The target was a bacterial transcriptional regulator of the Cro/CI family.

Target sequence: MLDTKGGQDTAMDTISAIKTRILRLCAERNITINKLATMSALPPSSVKNILYGKSTDPKISTIKKICDGLDMTLIDFFDAPEFENLEPEIK

Starting nanobody, numbered sequentially along its chain: EVQLVESGGGLVQPGGSLRLSCAASGFTFRSYLMSWVRQAPGKGLEWIGRITYGGGTKYNPSLESLVTISRDNSKNTLYLQMNSLRAEDTATYYCARIGVGGIGNSVIEIMDVWGQGTTVTVSS

This is the structural model for those sequences.
Amino acid sequence: MLDTKGGQDTAMDTISAIKTRILRLCAERNITINKLATMSALPPSSVKNILYGKSTDPKISTIKKICDGLDMTLIDFFDAPEFENLEPEIK
Amino acid sequence: EVQLVESGGGLVQPGGSLRLSCAASGFTFRSYLMSWVRQAPGKGLEWIGRITYGGGTKYNPSLESLVTISRDNSKNTLYLQMNSLRAEDTATYYCARIGVGGIGNSVIEIMDVWGQGTTVTVSS
């Protein structure tokens, strides 16, 4: 089971792509979620709220801190296949 | 629906080679790590290896000299090339999609979608 939400078909929305990107970067670097938070100067709860919380609106500044912690740009973060064909946010 | 369909299995002589294919549909293939696993008759599952969406591979050390995993993202297809086959390589070969998830503080990789398998029999 991939998802803390129990595997809903909504996995291709923007927040799902952000969650997937963060988790994949952690996997590639072999780091824990708490380690990512430390590297990013964030409380672990801030990262876990993105990954496990019901919020669909993580602050861009939080994403930027994650990028800083991983020594990558915002461009690099979003230059990934999971962002290429997202559900529209305008409904 | 998400599907993986293996093909290319069959009867092969010892020392022979075989290339298995895994056709993927219903998801964005190029954004997923993919894996091969096999199960010999009456035995447990044996991990063969995995490939990243960028083509990086990692293999079971005991099989590394015998197998090559590749992918063609334009064709949504995963491949397993096997060489110098032996009787003990007789098995059902499965492809599986690797998803990433989180549990508490841990990041995990899990094989969340499996094909039905293709059978390889190595016999003289």
């Amino acid at each position: 089971m991939l998802d803390t939400k129990g595997g809903q078909d909504t996995a291709m929305d923007t927040i799902s792509a952000i969650k997937t990107r963060i988790l994949r970067l952690c996997a590639e670097r072999n780091i824990t979620i708490n380690k990512l938070a430390t590297m990013s100067a964030l409380p672990p709860s801030s990262v876990k709220n993105i990954l496990y919380g019901k919020s669909t609106d993580p602050k861009i500044s939080t994403i930027k801190k994650i990028c800083d912690g991983l020594d990558m740009t915002l461009i690099d973060f979003f230059d990934a296949p999971e962002f290429e064909n997202l559900e529209p946010e305008i409904k | 629906e998400v599907q993986l369909v293996e093909s290319g299995g069959g009867l092969v002589q010892p020392g022979g080679s075989l290339r298995l294919s895994c056709a993927a549909s219903g998801f964005t293939f190029r954004s997923y790590l993919m894996s091969w696993v096999r199960q010999a008759p009456g035995k447990g599952l044996e991990w063969i290896g995995r490939i990243t969406y960028g083509g990086g591979t990692k293999y079971n050390p005991s099989l590394e000299s015998l197998v090559t995993i590749s992918r063609d993202n334009s064709k949504n297809t995963l491949y397993l090339q096997m060489n110098s086959l032996r009787a003990e390589d007789t098995a059902t070969y499965y492809c599986a999609r690797i998803g990433v998830g989180g549990i508490g503080n841990s990041v995990i990789e899990i094989m969340d979608v499996w094909g039905q398998g293709t059978t390889v029999t190595v016999s003289s």

All structures and effects on binding described here were computed, and none was measured experimentally.

## Design 1: Gly104 and Val107

The binder received arginine in place of Gly104 and leucine in place of Val107, both in CDR3, its third binding loop. The starting nanobody, the first incumbent, could not be placed reliably on the target, so its contacts were unknown. Predicted binding after these mutations was weaker. The variant's placement was also uncertain, leaving the decline unexplained.

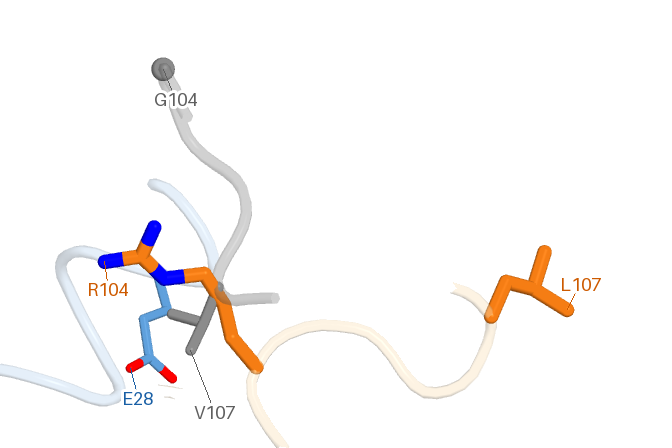
Arg104 and Leu107 near target Glu28, with the old binder overlaid on the new pose (old side chains gray, new ones orange, target residues blue). Throughout, dashed lines are the polar contacts of just the one model drawn; only those that persist from model to model count as bonds in the text.

## Design 2: Gly99

Proline was tried in place of Gly99, a CDR3 residue with no established contacts. With this mutation, the binder was expected to bind less avidly. No dependable pose emerged, though proline may have restricted a backbone that needed glycine's freedom.

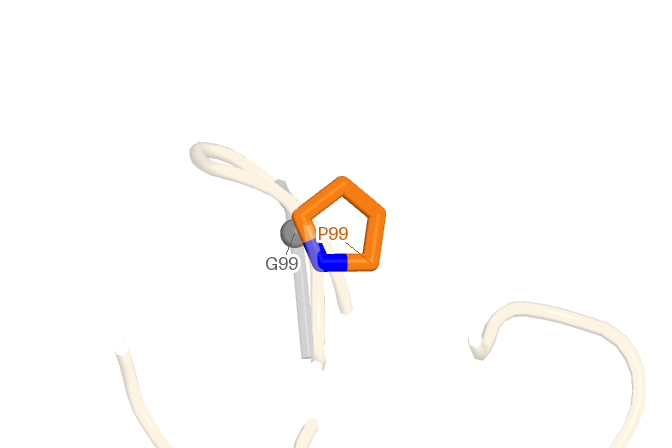
Proline in place of Gly99, with the old binder overlaid on the new pose and no target residue close enough to draw.

## Design 3: Gly104 and Asp112

CDR3 took aspartate in place of Gly104 and leucine in place of Asp112, neither of which had known partners. Adopting the pair would, by prediction, weaken binding. The complex remained too uncertain to show why.

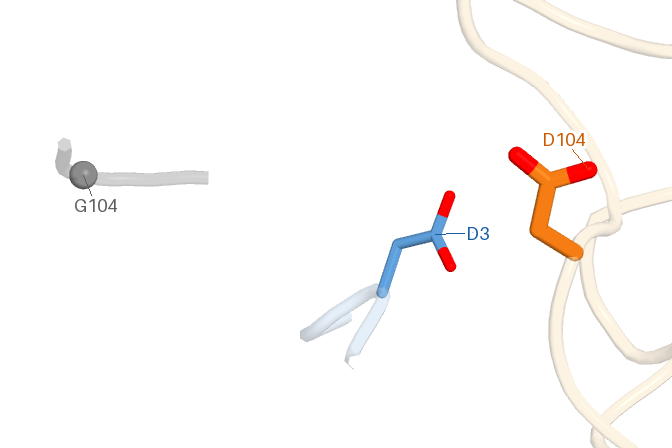
Aspartate in place of Gly104 near target Asp3, with the old binder overlaid on the new pose.

## Design 4: Gly104

Aspartate in place of Gly104 was then tried alone. Computed affinity declined from that of the incumbent. Contacts again could not be assigned, but the aspartate was evidently unfavorable even without Leu112.

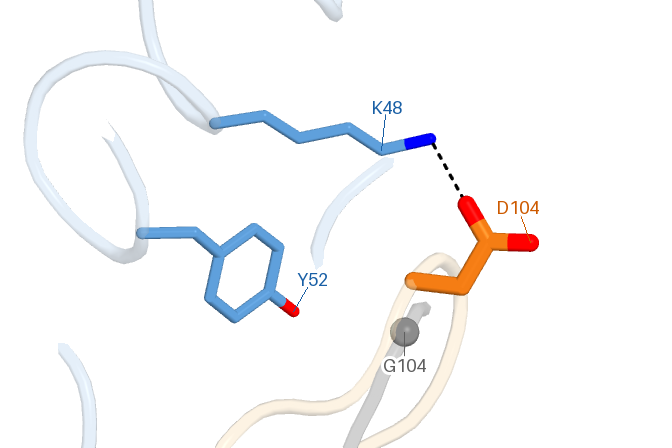
Aspartate in place of Gly104 near target Lys48 and Tyr52.

## Design 5: Gly102

Glutamine stood in place of Gly102, another CDR3 glycine with unknown contacts. As far as predicted binding went, the mutation was detrimental. No trustworthy structure explained this, and the starting nanobody remained the incumbent.

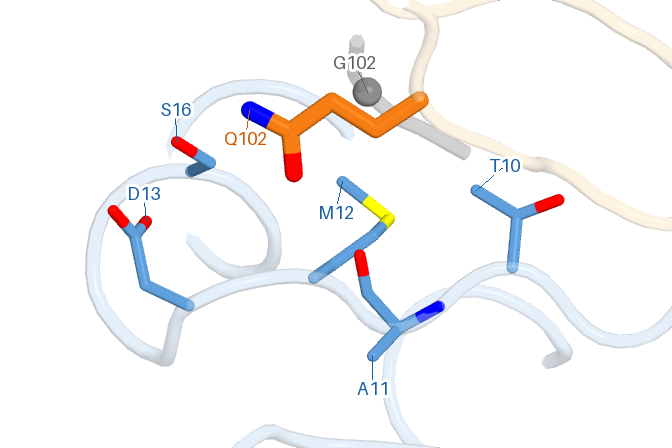
Glutamine in place of Gly102 near target Thr10, Met12 and Asp13, with the old binder overlaid on the new pose.

## Design 6: Ser31

In CDR1, glycine went in place of Ser31, whose partners were undetermined. In its presence, modeled binding appeared enhanced, and this design became the incumbent. The binder now had a credible pose, with the Gly31 backbone hydrogen-bonded to target Arg24. Removing the serine side chain may have eased that close approach.

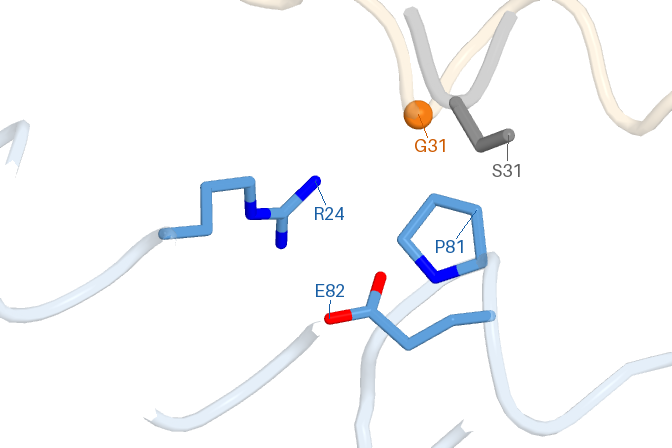
Glycine in place of Ser31 near target Arg24, Pro81 and Glu82.

## Design 7: Asn105

Glutamine was put in place of Asn105 in CDR3. The asparagine had rested against target Thr32 and Asn34, hydrogen-bonding to Ile33 and Asn34 through its side chain and to Ile33 through its backbone. Predicted binding after the mutation was much weaker, and no reliable pose remained. Glutamine carries the same amide one methylene farther out, which probably put it out of register with its partners.

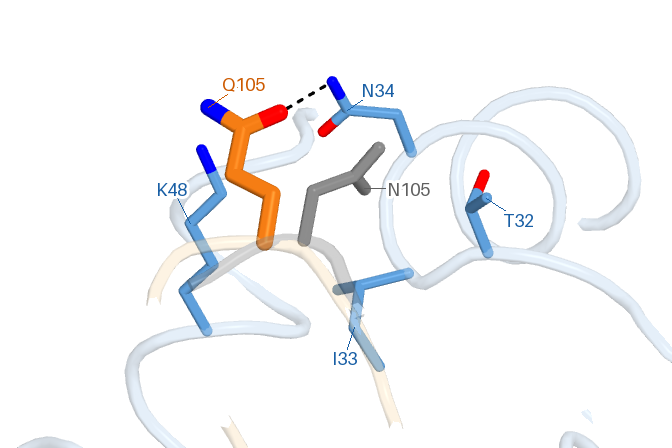
Glutamine in place of Asn105 near target Thr32, Ile33, Asn34 and Lys48.

## Design 8: Gly31

Alanine was tried in place of Gly31, whose backbone bonded to target Arg24. With alanine, the binder was expected to bind much as before, so glycine stayed. Ala31 kept the bond and lay against target Pro81 and Glu82. Binder Tyr53 gained contact with target Pro81 while binder Thr28 lost it, and binder Val100 stopped packing against target Arg24. These shifts may have canceled out, and glycine's special flexibility was apparently unnecessary.

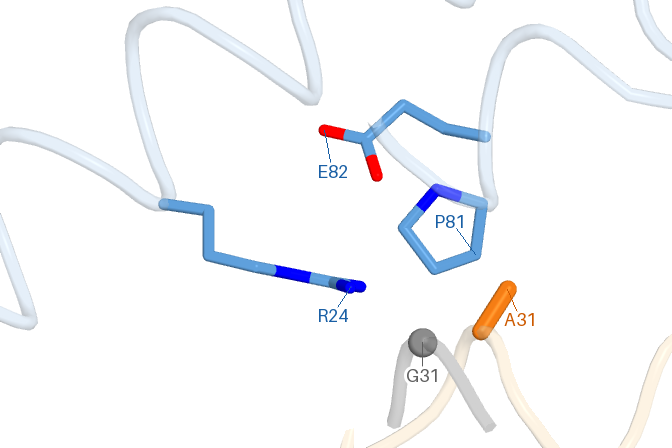
Alanine in place of Gly31 near target Arg24, Pro81 and Glu82.

## Design 9: Arg30

CDR1 received serine in place of Arg30, which had leaned on target Pro81 and formed a salt bridge with Glu84. The predicted result was a loss of binding strength, and arginine was retained. Serine only grazed those residues, presumably being too short to pack well and lacking the charge to pair with glutamate.

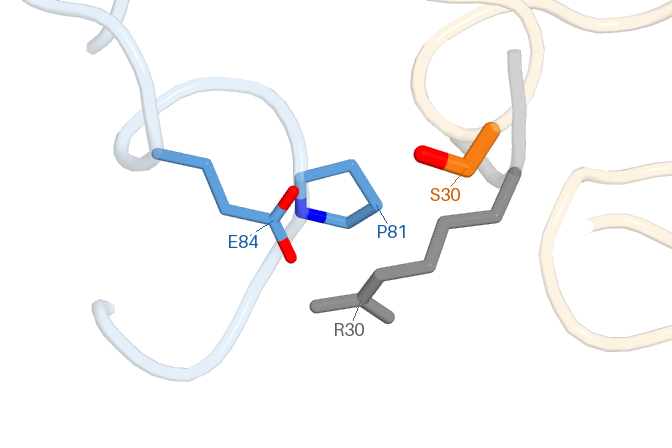
Serine in place of Arg30 near target Pro81 and Glu84.

## Design 10: Tyr53 and Gly54

CDR2 took serine in place of both Tyr53, which had brushed target Glu28, and Gly54, which had no consistent partner. Computed affinity improved greatly over the incumbent, and both mutations were carried forward.

Ser53 hydrogen-bonded to target Glu28 through backbone and side chain, while Ser54 only skimmed it. Binder Leu33 also settled against that glutamate, and binder Thr28 gained a hydrogen bond to target Glu84. A compact hydroxyl donor plausibly suited the carboxylate better than a bulky ring, although neither serine was tested alone.

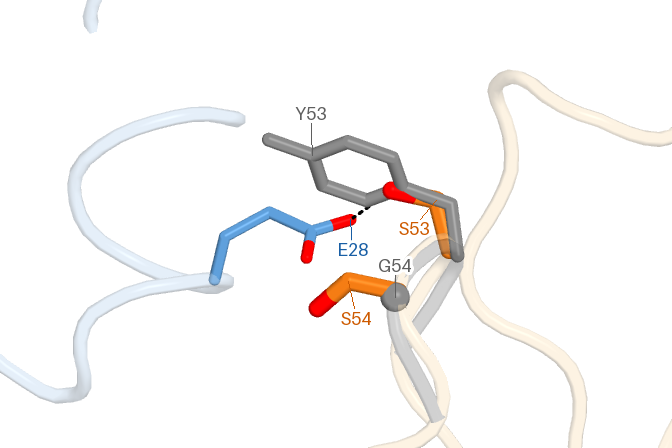
Serines in place of Tyr53 and Gly54 near target Glu28, with the old binder overlaid on the new pose.

## Design 11: Ile103 and Ser106

Leucine went in place of Ile103, whose backbone bonded to target Tyr52, and alanine in place of Ser106, which lightly touched target Ile33 and Tyr52. In the presence of these CDR3 mutations, modeled binding appeared essentially unaffected, and the incumbent stood. The same contacts persisted, probably because they depended little on either side chain.

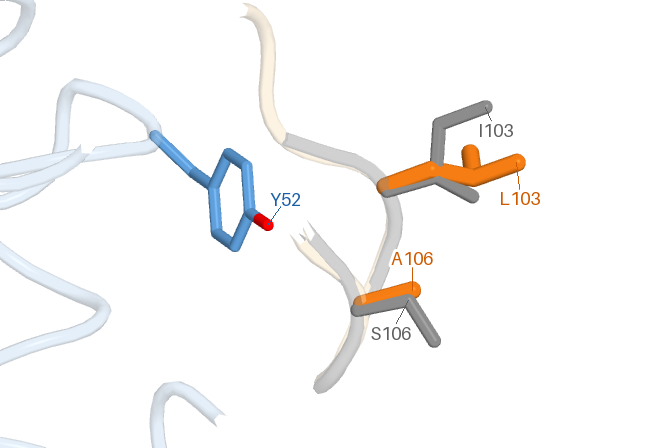
Leucine in place of Ile103 and alanine in place of Ser106 near target Tyr52.

## Design 12: Tyr32

Arginine was put in place of Tyr32, a CDR1 residue lying against target Arg24 and Pro81. Predicted binding afterward was far weaker, and the binder could no longer be placed with confidence. The mutation likely removed useful aromatic packing while bringing two positive charges together.

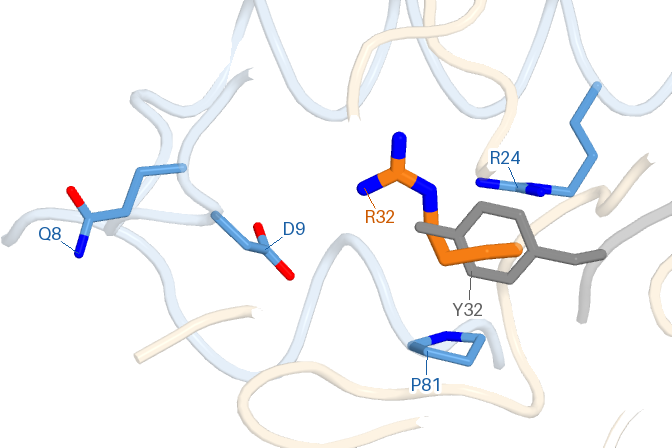
Arginine in place of Tyr32 near target Gln8, Asp9, Arg24 and Pro81.

## Design 13: Arg97 and Asn105

CDR3 received tyrosine in place of both Arg97, which made no lasting target contact, and Asn105, which bonded to target Ile33 and Asn34. With both, the binder was expected to bind far less avidly. Its pose became uncertain. A large ring could hardly have reproduced the asparagine's bonds, though losing Arg97 might also have disturbed the loop.

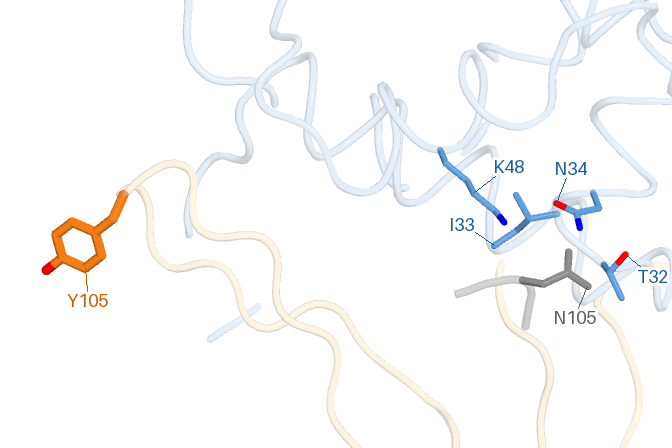
Tyrosine in place of Asn105, overlaid on the earlier pose near target Thr32, Ile33 and Asn34.

## Design 14: Ile98

Aspartate stood in place of Ile98, a CDR3 residue in marginal contact with target Arg24. Taking it on would, by prediction, weaken binding severely. No reliable pose resulted, and so faint an original contact did not explain the loss. The isoleucine may have supported the loop through hydrophobic packing within the binder.

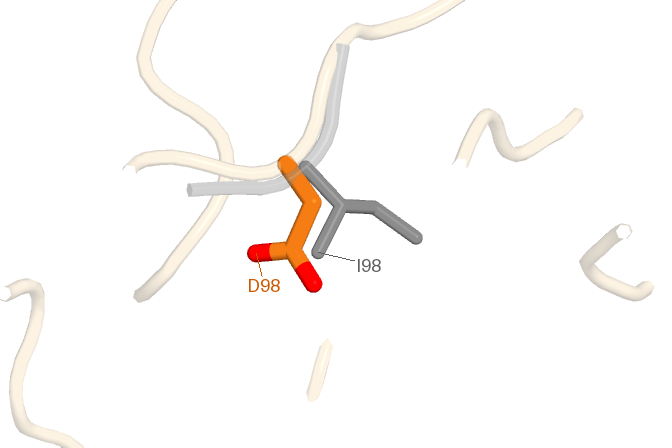
Aspartate in place of Ile98, overlaid on the earlier pose with no target residue close enough to draw.

## Design 15: Arg30, Gly104 and Asn105

This design combined aspartate in place of Arg30, arginine in place of Gly104 and methionine in place of Asn105. In the incumbent, Arg30 paired with target Asp79, the Gly104 backbone bonded to target Tyr52, and Asn105 engaged target Thr32 through Asn34. Computed affinity fell far below the incumbent's. New contacts could not be assigned, but charge repulsion, loop crowding and lost amide bonds could each have contributed.

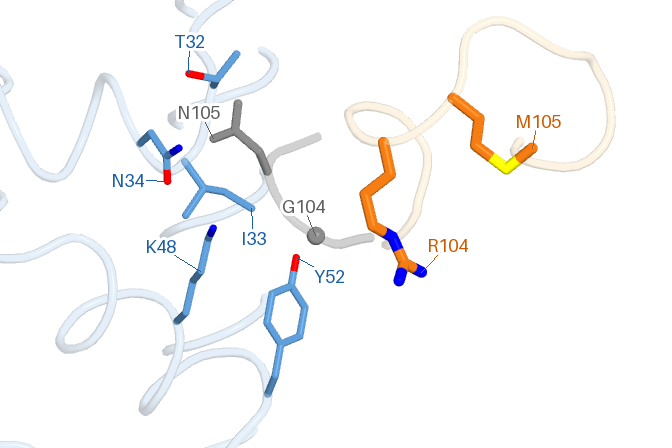
Arg104 and Met105, overlaid on the earlier pose near target Thr32, Ile33, Asn34 and Tyr52.

## Design 16: Gly31 and Gly104

Aspartate went in place of Gly31, which now only brushed target Arg24 and Pro81, and phenylalanine in place of Gly104, the backbone partner of target Tyr52. For predicted binding, the pair was strongly detrimental. The pose was indeterminate, and either position may have lacked room for a large side chain.

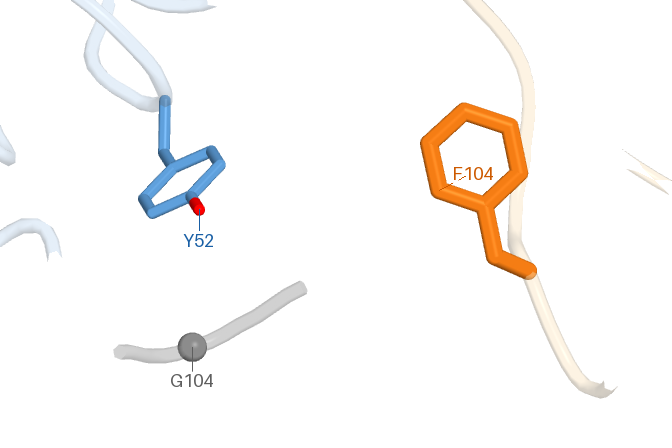
Phenylalanine in place of Gly104, overlaid on the earlier pose near target Tyr52.

## Design 17: Arg30, Gly101 and Glu109

The binder took serine in place of Arg30, valine in place of Gly101 and alanine in place of Glu109. Arg30 had formed a salt bridge with target Asp79, while the two CDR3 residues had grazed target Leu23 and Ala27, respectively. With these mutations present, modeled binding appeared greatly diminished, and no dependable pose remained. Ser30 had already been unfavorable alone, and the other mutations may have added to its cost.

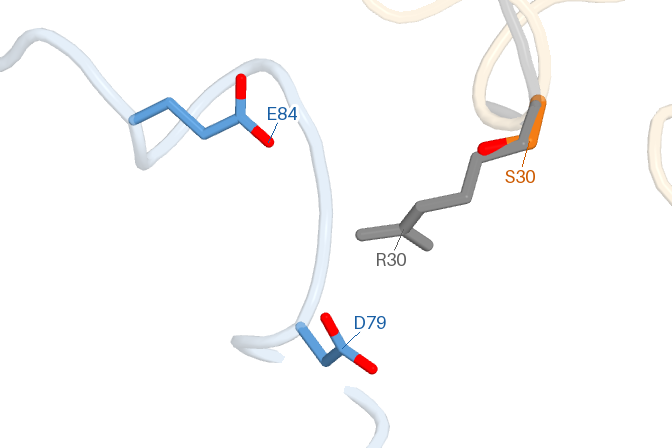
Serine in place of Arg30, overlaid on the earlier pose near target Asp79 and Glu84.

## Design 18: Tyr32, Lys58 and Ile110

Tryptophan went in place of Tyr32 in CDR1, glutamine in place of Lys58 in CDR2 and tyrosine in place of Ile110 in CDR3. Tyr32 had rested on target Arg24 and Pro81, Lys58 had hydrogen-bonded to target Asn30, and Ile110 had lacked a regular partner. Predicted binding after these mutations was stronger, and all three were kept.

Trp32 lay against target Gly7 and Arg24, Tyr110 packed against and hydrogen-bonded to target Asp3, and Gln58 scarcely reached target Asn30. Binder Gly31 regained its bond to target Arg24, and binder Glu109 settled on target Ala27. Meanwhile, binder Thr52 lost a hydrogen bond to target Glu28, and binder Val107 lost its packing with target Leu23. The new aromatic contacts with the target's N-terminal segment may have outweighed the losses, but no single mutation could be credited.

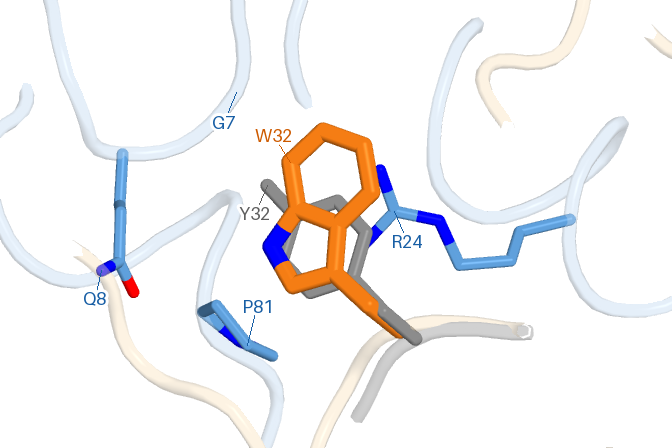
Tryptophan in place of Tyr32 near target Gly7, Gln8, Arg24 and Pro81.

## What the predictions favored

Design 18 was the best overall, with predicted binding far stronger than that of the starting nanobody. It carried Gly31, Trp32, Ser53, Ser54, Gln58 and Tyr110.

Final sequence: EVQLVESGGGLVQPGGSLRLSCAASGFTFRGWLMSWVRQAPGKGLEWIGRITSSGGTQYNPSLESLVTISRDNSKNTLYLQMNSLRAEDTATYYCARIGVGGIGNSVIEYMDVWGQGTTVTVSS

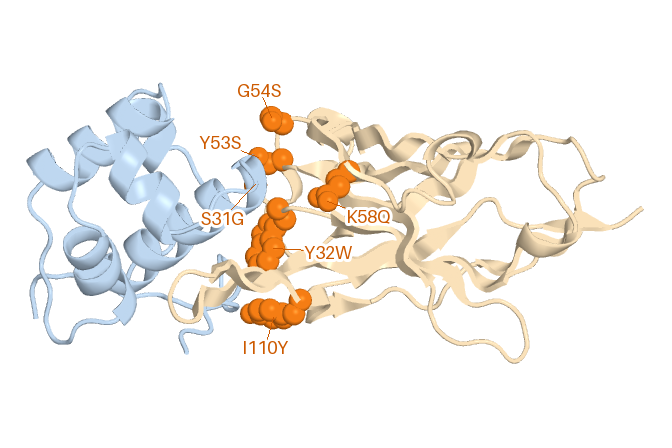
The final complex, with the target pale blue, the binder pale orange and side chains that differ from the start as orange spheres.

In CDR1, the predictions favored arginine at position 30 to pair with target Asp79 and Glu84, glycine or alanine at 31, and an aromatic ring at 32 against target Arg24. In CDR2, they favored serines at 53 and 54 together, with the first hydrogen-bonding to target Glu28.

Much of CDR3's modeled grip came from its backbone, with binder Val100 and Gly102 bonding to target Thr4 and Leu2, and binder Ile103 and Gly104 to target Tyr52. Its preferred side chains were asparagine at 105 for target Ile33 and Asn34, hydrophobic isoleucine at 98 and, as part of a combined change, tyrosine at 110 for target Asp3.

The predictions argued against lengthening binder Asn105, removing the positive charge at 30, or introducing arginine at 32 or aspartate at 98. They also favored leaving the CDR3 glycines alone, since every design that replaced one was predicted to bind less well.